Engineer: What surface does this 85-residue minibinder cover on its target, bacterial large ribosomal subunit protein uL24?

Target sequence: MSKWIKKGDTVVVISGNDKGKSGEVISRNKERILVQGVNVRKKHVKRQTKAPGAGIIEIETPIHISNVSLCNKENQPVKVKVRFTADGAKELFYLEGDKQIKFRQVKKHS

Starting binder: SIEERIAEAFIREFVREAGGDYDIYDVYRAVRLVLNLIAEEPDGDFNDYLDWAFAFLRFKGFSESQVELFRRLALKYLKPFHLSQ

Predicted starting complex, target first:
């Protein structure tokens, strides 16, 4: 189901501790993705005499794609499907009622 | 901790050698990302950890020369730590 998730997509977390959060996919490697603002770990940095500032360092860590879904502009999960245009280009779309909404065109067919 | 000492050495050298503008906290974040991945999967592929870090740094607008510096310092400081796990 998550086959189509790629760098640059916005996803919404559908399970786990971050359920309901959304963010941009920074990177994907196979079945794991790094998502801005999701699965954030904190590290308190104390006395850093050689580097600027003390404080809390927050960093995202990769999560499994089964925990997220592609989403519409309102960050609601959508189930994308494939269709072909008249000239044979592959597109992803999702349904709002009976209406097909274009999600994006998949790269060239060759 | 050994991780904190490694991160501090990495950061000190990065600051000394880096050119251009960048947010030093994002360098700290990238180092922590690699260290977190090592802790989660000590038997994993170090190059995969680096690829996650490179993607993060590029997302934050780091130049390719800054990413290459990160790679060199990761091989110097983070890879030996990984191999010791």
């Amino acid at each position: 189901m998550s086959k189509w998730i790629k760098k640059g997509d916005t996803v919404v977390v559908i399970s786990g501790n971050d359920k309901g959060k959304s963010g941009e996919v920074i990177s994907r490697n196979k079945e794991r993705i790094l998502v801005q603002g999701v699965n954030v770990r904190k590290k308190h940095v104390k006395r850093q005499t050689k580097a600027p500032g003390a404080g809390i360092i927050e960093i995202e860590t990769p999560i499994h794609i089964s925990n997220v879904s592609l989403c519409n502009k309102e960050n609601q999960p959508v189930k994308v499907k494939v269709r072909f245009t008249a000239d044979g280009a592959k597109e992803l779309f999702y349904l709002e009622g009976d209406k097909q909404i274009k999600f994006r065109q998949v790269k060239k067919h060759s | 901790s050994i991780e904190e000492r490694i991160a501090e050495a990495f950061i000190r050298e990065f600051v000394r050698e880096a050119g251009g503008d960048y947010d030093i906290y994002d360098v700290y974040r990238a180092v922590r990302l690699v260290l977190n991945l090592i802790a989660e999967e000590p038997d994993g592929d170090f190059n995969d950890y680096l690829d996650w870090a490179f993607a993060f740094l590029r997302f934050k607008g780091f130049s390719e020369s800054q990413v290459e510096l990160f790679r060199r310092l990761a091989l110097k400081y983070l890879k030996p730590f990984h191999l010791s796990q």

Analyst: Mostly strands, where hydrophobic side chains lie among charged ones. The binder's second helix runs across target Ile57, Ile59 and Pro62, while binder Glu40 and Glu41 pair with target arginines. From the third helix, Trp52 nestles against target Ser27 to Asn29, Arg32 to Leu34, and Pro62. All structures and binding effects here are computed, and would need experiments to confirm them.

Engineer: What do Y25R and R29G do in the second helix?

Analyst: They are predicted to leave binding about the same, so the start remains the baseline. Arg25 rests on target Ile57 as tyrosine does. Gly29 gives up arginine's packing on target Ile57 and Ile59 and its hydrogen bond to the Glu58 backbone. The contacts don't explain why that costs so little.

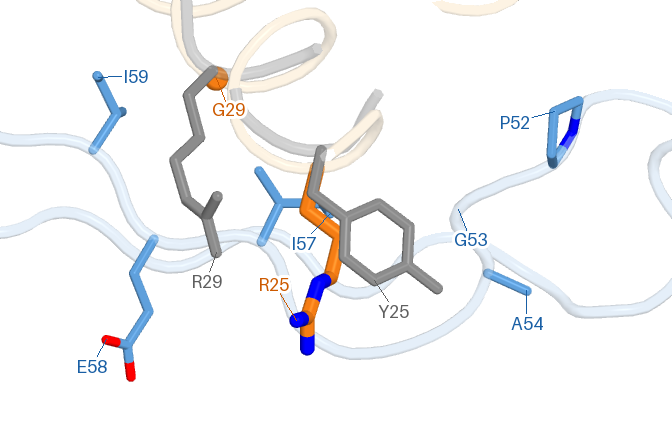
Y25R and R29G near target Ile57, Glu58 and Ile59, with old side chains gray, new ones orange and target residues blue. Only one of the repeated predictions is pictured each time, with dashes for its possible hydrogen bonds; some don't hold up in repeat predictions, and the text doesn't count them.

Engineer: How about R29W with W52S?

Analyst: That pair is predicted to weaken binding greatly, leaving no reliable bound arrangement. Serine probably cannot fill the broad patch Trp52 covers, though replacing Arg29 with a bulky ring may also contribute.

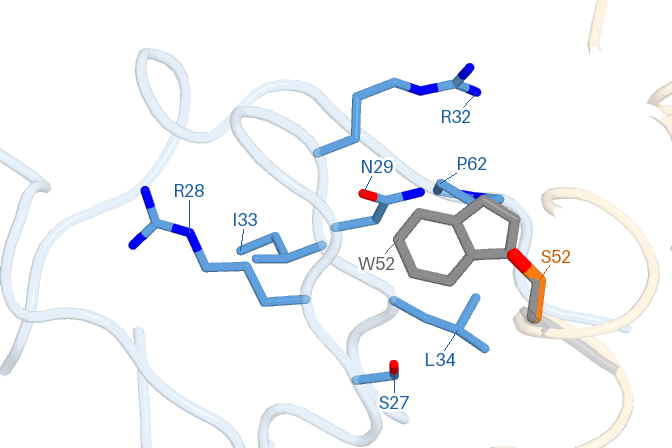
W52S, overlaid on the baseline pose, near target Ser27, Arg32, Leu34 and Pro62.

Engineer: And I24Y with R29H?

Analyst: These are also predicted to weaken binding sharply. Ile24 has no stable target contact to lose, and the glycine variant manages without Arg29, so the new rings may fit poorly. The binder's placement is too uncertain to tell.

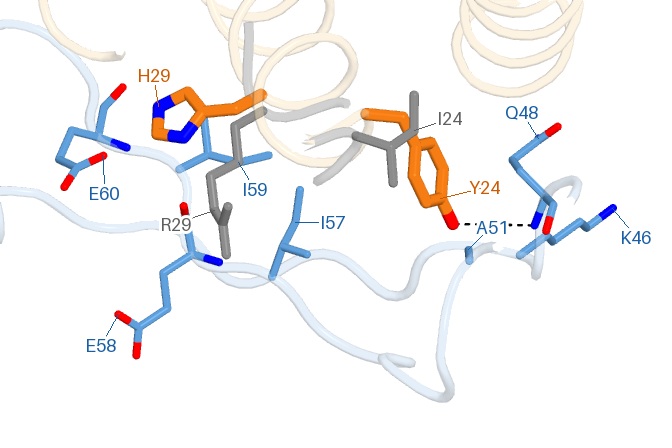
R29H and I24Y with target Gln48, Ile57, Glu58 and Ile59.

Engineer: What happens with R32K and L33V?

Analyst: Binding is predicted to weaken greatly, with no clear docking position. In the baseline, binder Arg32 only grazes target Lys43 and Ile59, while Leu33 sits against Ile59. Valine is shorter and less suited to a helix, which could matter, but neither change is tested alone.

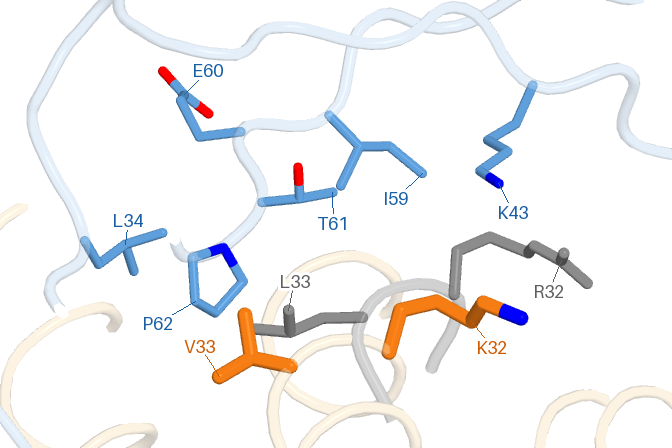
L33V and R32K with target Lys43, Ile59 and Thr61.

Engineer: What about L33A with F56Y in the third helix?

Analyst: Together they are predicted to weaken binding severely. Both original residues lean on target Ile59, and the variant has no dependable pose. Shrinking one and adding a hydroxyl to the other may spoil that hydrophobic fit.

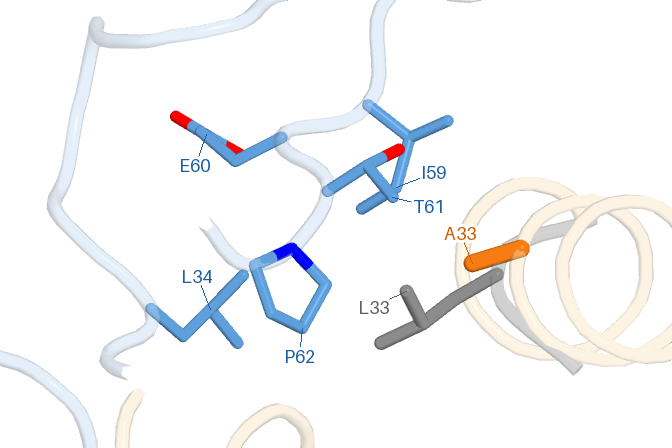
L33A, overlaid on the baseline pose, near target Leu34, Ile59 and Thr61.

Engineer: How do E4P and F56D fare?

Analyst: They are predicted to weaken binding by a wide margin, and the new contacts are uncertain. Aspartate puts a charge where Phe56 meets target Ile59. Glu4 only brushes target Lys43, but proline could disturb the first helix.

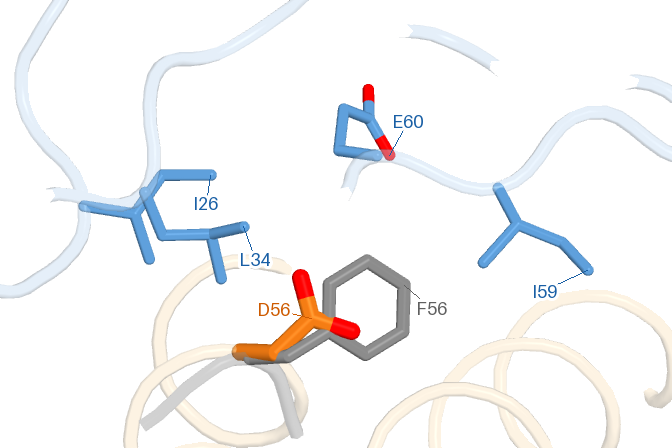
F56D with target Ile26, Leu34, Ile59 and Glu60.

Engineer: And I11V with L33K?

Analyst: This trial is predicted to weaken binding greatly, with no settled pose. Ile11, in the first helix, has no lasting target contact, so the likelier cause is a charged lysine replacing leucine against target Ile59.

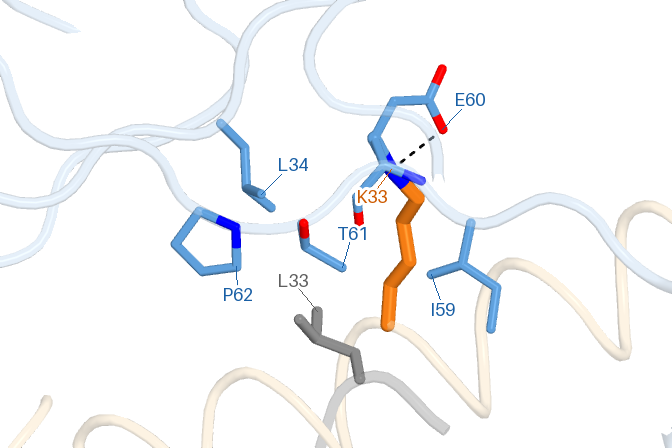
L33K with target Leu34, Ile59 and Pro62.

Engineer: What comes of Y25R with N36W?

Analyst: The pair is predicted to strengthen binding greatly, and both changes enter the baseline. In the second helix, Asn36 hardly reaches the target, whereas tryptophan lies against target Arg41, Thr61 and Pro62. Arg25 keeps the contact with target Ile57. Binder Arg32 and Leu33 gain packing on target Ile59 and Thr61 respectively, although Glu40 loses its salt bridges and Tyr28 its packing on target Gln48. Better coverage at position 36 plausibly explains the gain, but is not isolated.

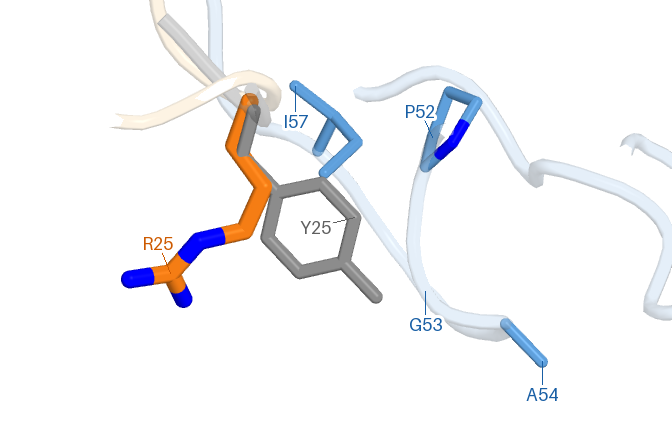
Y25R with target Pro52, Gly53, Ala54 and Ile57.

Engineer: What do I11M and E41D do from there?

Analyst: Predicted binding is essentially unchanged, and the baseline stays. Met11 loses the contact Ile11 now makes with target Ala51, and Trp36 comes off target Pro62. In the binder's loop, the shorter Asp41 drops the salt bridge to target Arg32, but Glu40 takes it up, perhaps compensating.

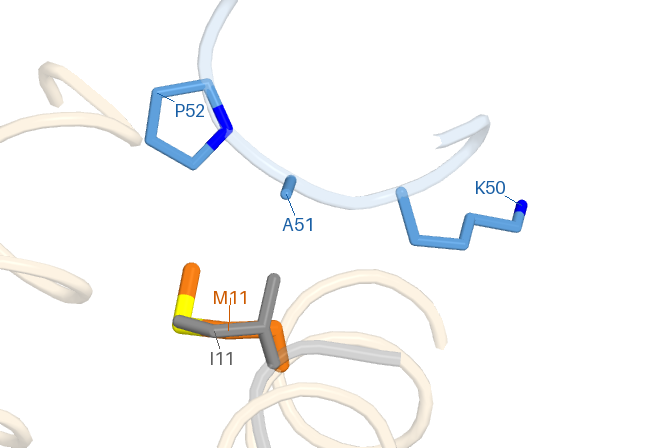
I11M with target Lys50, Ala51 and Pro52.

Engineer: How about W52K and K60L?

Analyst: They are predicted to weaken binding drastically, and the binder cannot be placed reliably. Lys60 merely skims target Gln36, so losing the broad Trp52 ring is the likelier cause. Lysine would also bring positive charge near target Arg28 and Arg32.

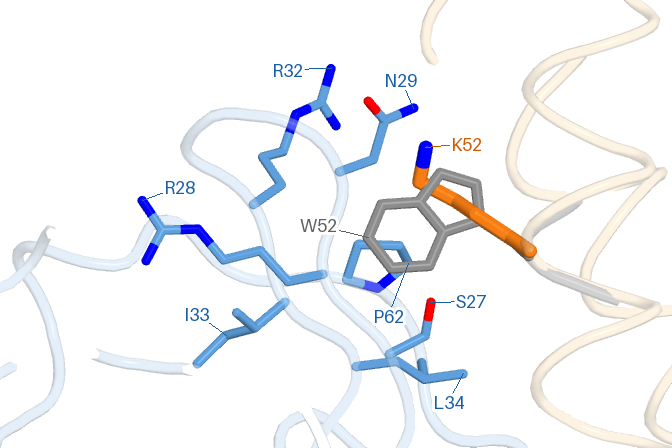
W52K, overlaid on the baseline pose, near target Arg28, Arg32 and Leu34.

Engineer: And E8F with L33Y?

Analyst: Binding is predicted to weaken sharply, without a trustworthy pose. Glu8, in the first helix, scarcely meets target Thr49, while Leu33 now rests on target Thr61. Tyrosine may be too large for that space.

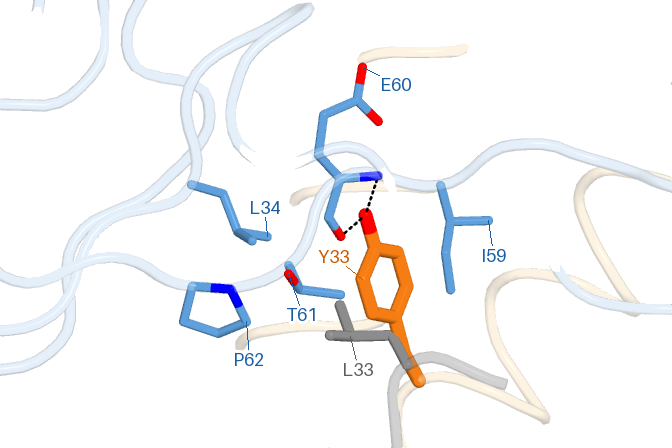
L33Y with target Ile59, Thr61 and Pro62.

Engineer: What about V15S with R29K?

Analyst: These are predicted to weaken binding. Lysine keeps target Ile57 but loses Ile59 and the Glu58 backbone hydrogen bond. Ser15 newly grazes target Pro52, and Arg25 gains target Gly53. Since the glycine variant tolerates similar losses at position 29, serine's effect on the first helix may matter too.

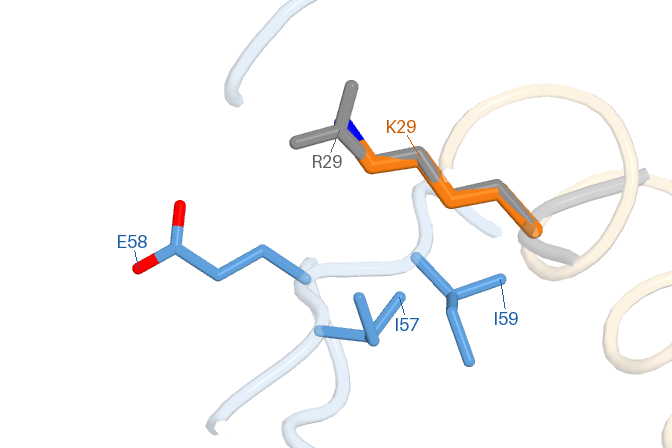
R29K with target Ile57, Glu58 and Ile59.

Engineer: How do R25F and F56L compare?

Analyst: They are predicted to leave binding much as it is, so neither is kept. Phe25 adds target Gly53 to the Ile57 contact, while Trp36 loses target Pro62. Phe56 touches the target only lightly in this baseline, which may be why leucine, brushing target Ile26 and Leu34, can stand in.

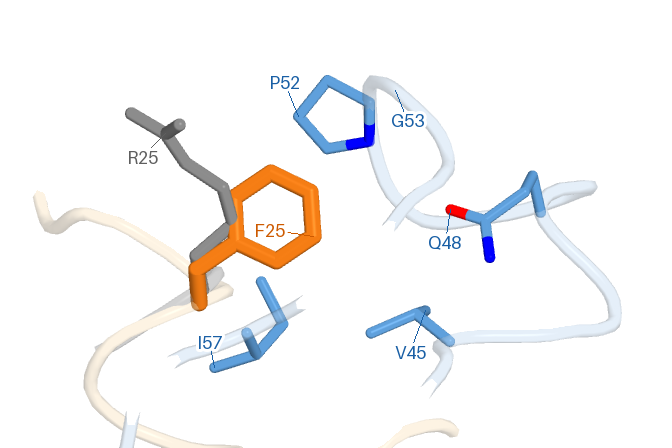
R25F with target Val45, Gly53 and Ile57.

Engineer: And L33N with K60W?

Analyst: This combination is predicted to weaken binding greatly, leaving the pose unresolved. Polar asparagine probably cannot reproduce leucine's fit against target Thr61, though a bulky tryptophan near target Gln36 could also interfere.

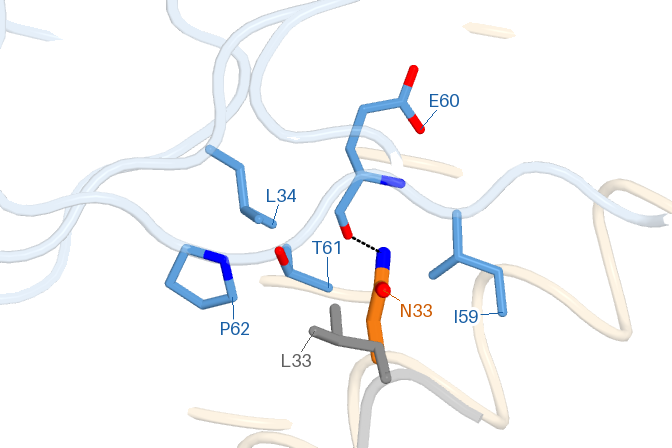
L33N with target Leu34, Ile59 and Thr61.

Engineer: What do E40D and F56T do?

Analyst: Predicted binding holds about level, and the baseline stands. Glu40 has no steady partner here, and aspartate only just reaches target Arg32. Thr56, like phenylalanine, skims target Ile26 and Leu34, so there seems little to lose.

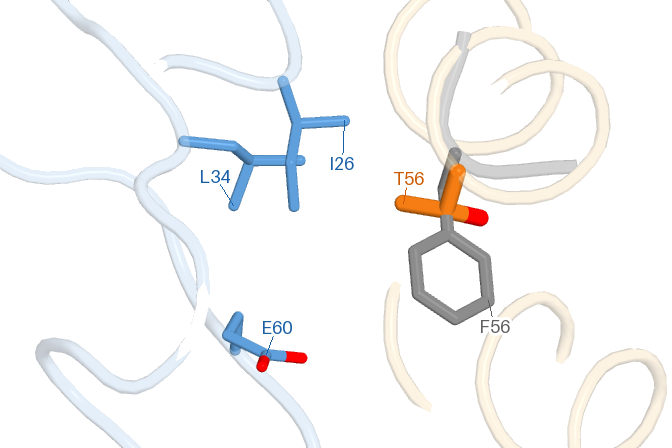
F56T with target Ile26, Leu34 and Glu60.

Engineer: What about L37M with A55L?

Analyst: They are predicted to weaken binding severely, with no reliable placement. Leu37 sits on target Pro62, and Ala55, in the third helix, lightly touches target Ile26 and Ser27. Methionine may fit less well, or the larger Leu55 may crowd the strand.

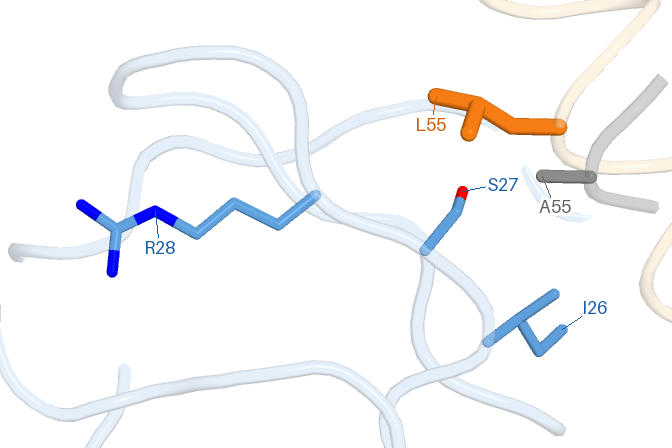
A55L with target Ile26, Ser27 and Arg28.

Engineer: And E4D with W36I?

Analyst: These are predicted to strengthen binding, and both join the baseline. Ile36 keeps target Arg41 and Thr61 and trades Pro62 for Ile59, while binder Glu40 regains its salt bridge to target Arg41. A compact hydrophobic side chain may leave room for that pairing. Asp4 gains only a faint contact with target Lys43, but its share cannot be separated.

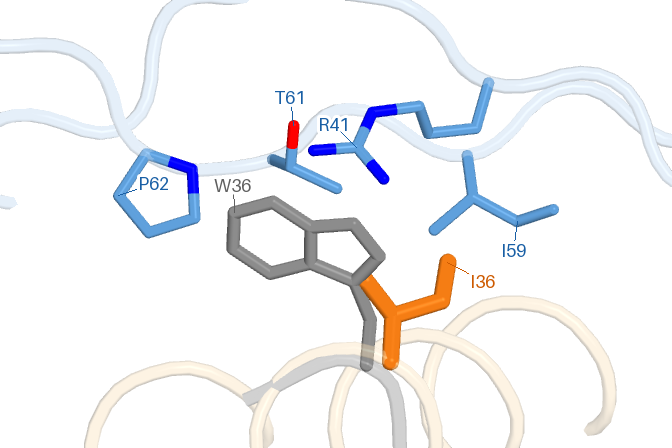
W36I with target Arg41, Ile59, Thr61 and Pro62.

Engineer: What happens with A7V and A39K?

Analyst: Binding is predicted to stay about the same, so neither is carried forward. Both alanines lack steady target contacts, as does Val7. Lys39 approaches the like charge of target Lys43, apparently at little cost.

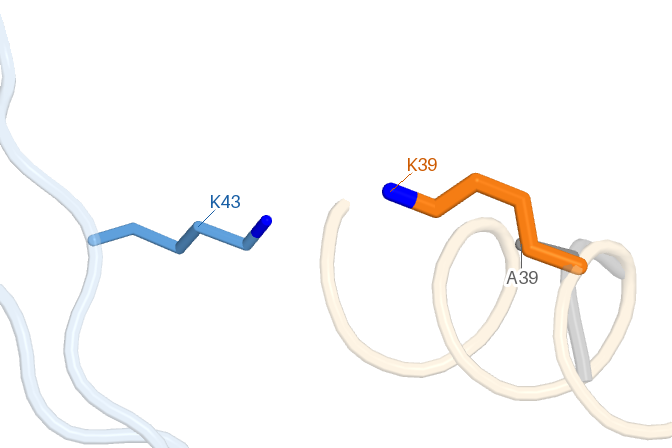
A39K with target Lys43.

Engineer: Which design ranks best overall?

Analyst: The one carrying E4D, Y25R and N36I relative to the start. Together they are predicted to strengthen binding greatly, with a confidently modelled interface.

Its sequence: SIEDRIAEAFIREFVREAGGDYDIRDVYRAVRLVLILIAEEPDGDFNDYLDWAFAFLRFKGFSESQVELFRRLALKYLKPFHLSQ

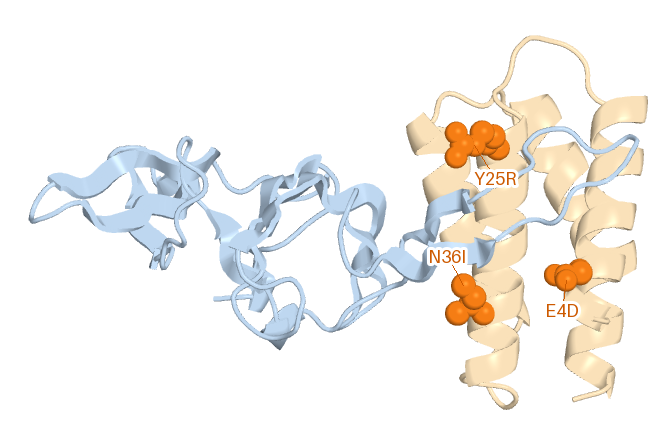
The whole final complex, with the target pale blue, the binder pale orange and side chains that differ from the start as orange spheres.

Engineer: So what does this target want from a binder?

Analyst: The predictions favor hydrophobic coverage of its strands, bordered by acidic residues. In the second helix, Tyr28 and Arg29 cover target Ile57, Leu33 meets target Thr61, and Leu37 meets target Pro62. Position 36 does best with a hydrophobic side chain, particularly isoleucine. The third helix supplies aromatic rings: Trp52 on the patch around target Leu34, and Phe59 on target Glu24, Ile26 and Gln36. Binder Glu40 and Glu41 pair with target Arg41 and Arg32 respectively.

Because the changes come in pairs, individual preferences are inferences. Position 25 accepts arginine or an aromatic ring, and position 56 accepts leucine or threonine where its contact is light. The predictions argue against rings at position 29, tyrosine or aspartate at 56, and L37M combined with A55L. Above all, they favor keeping Leu33 and Trp52, since every variant replacing either is predicted to bind far more weakly.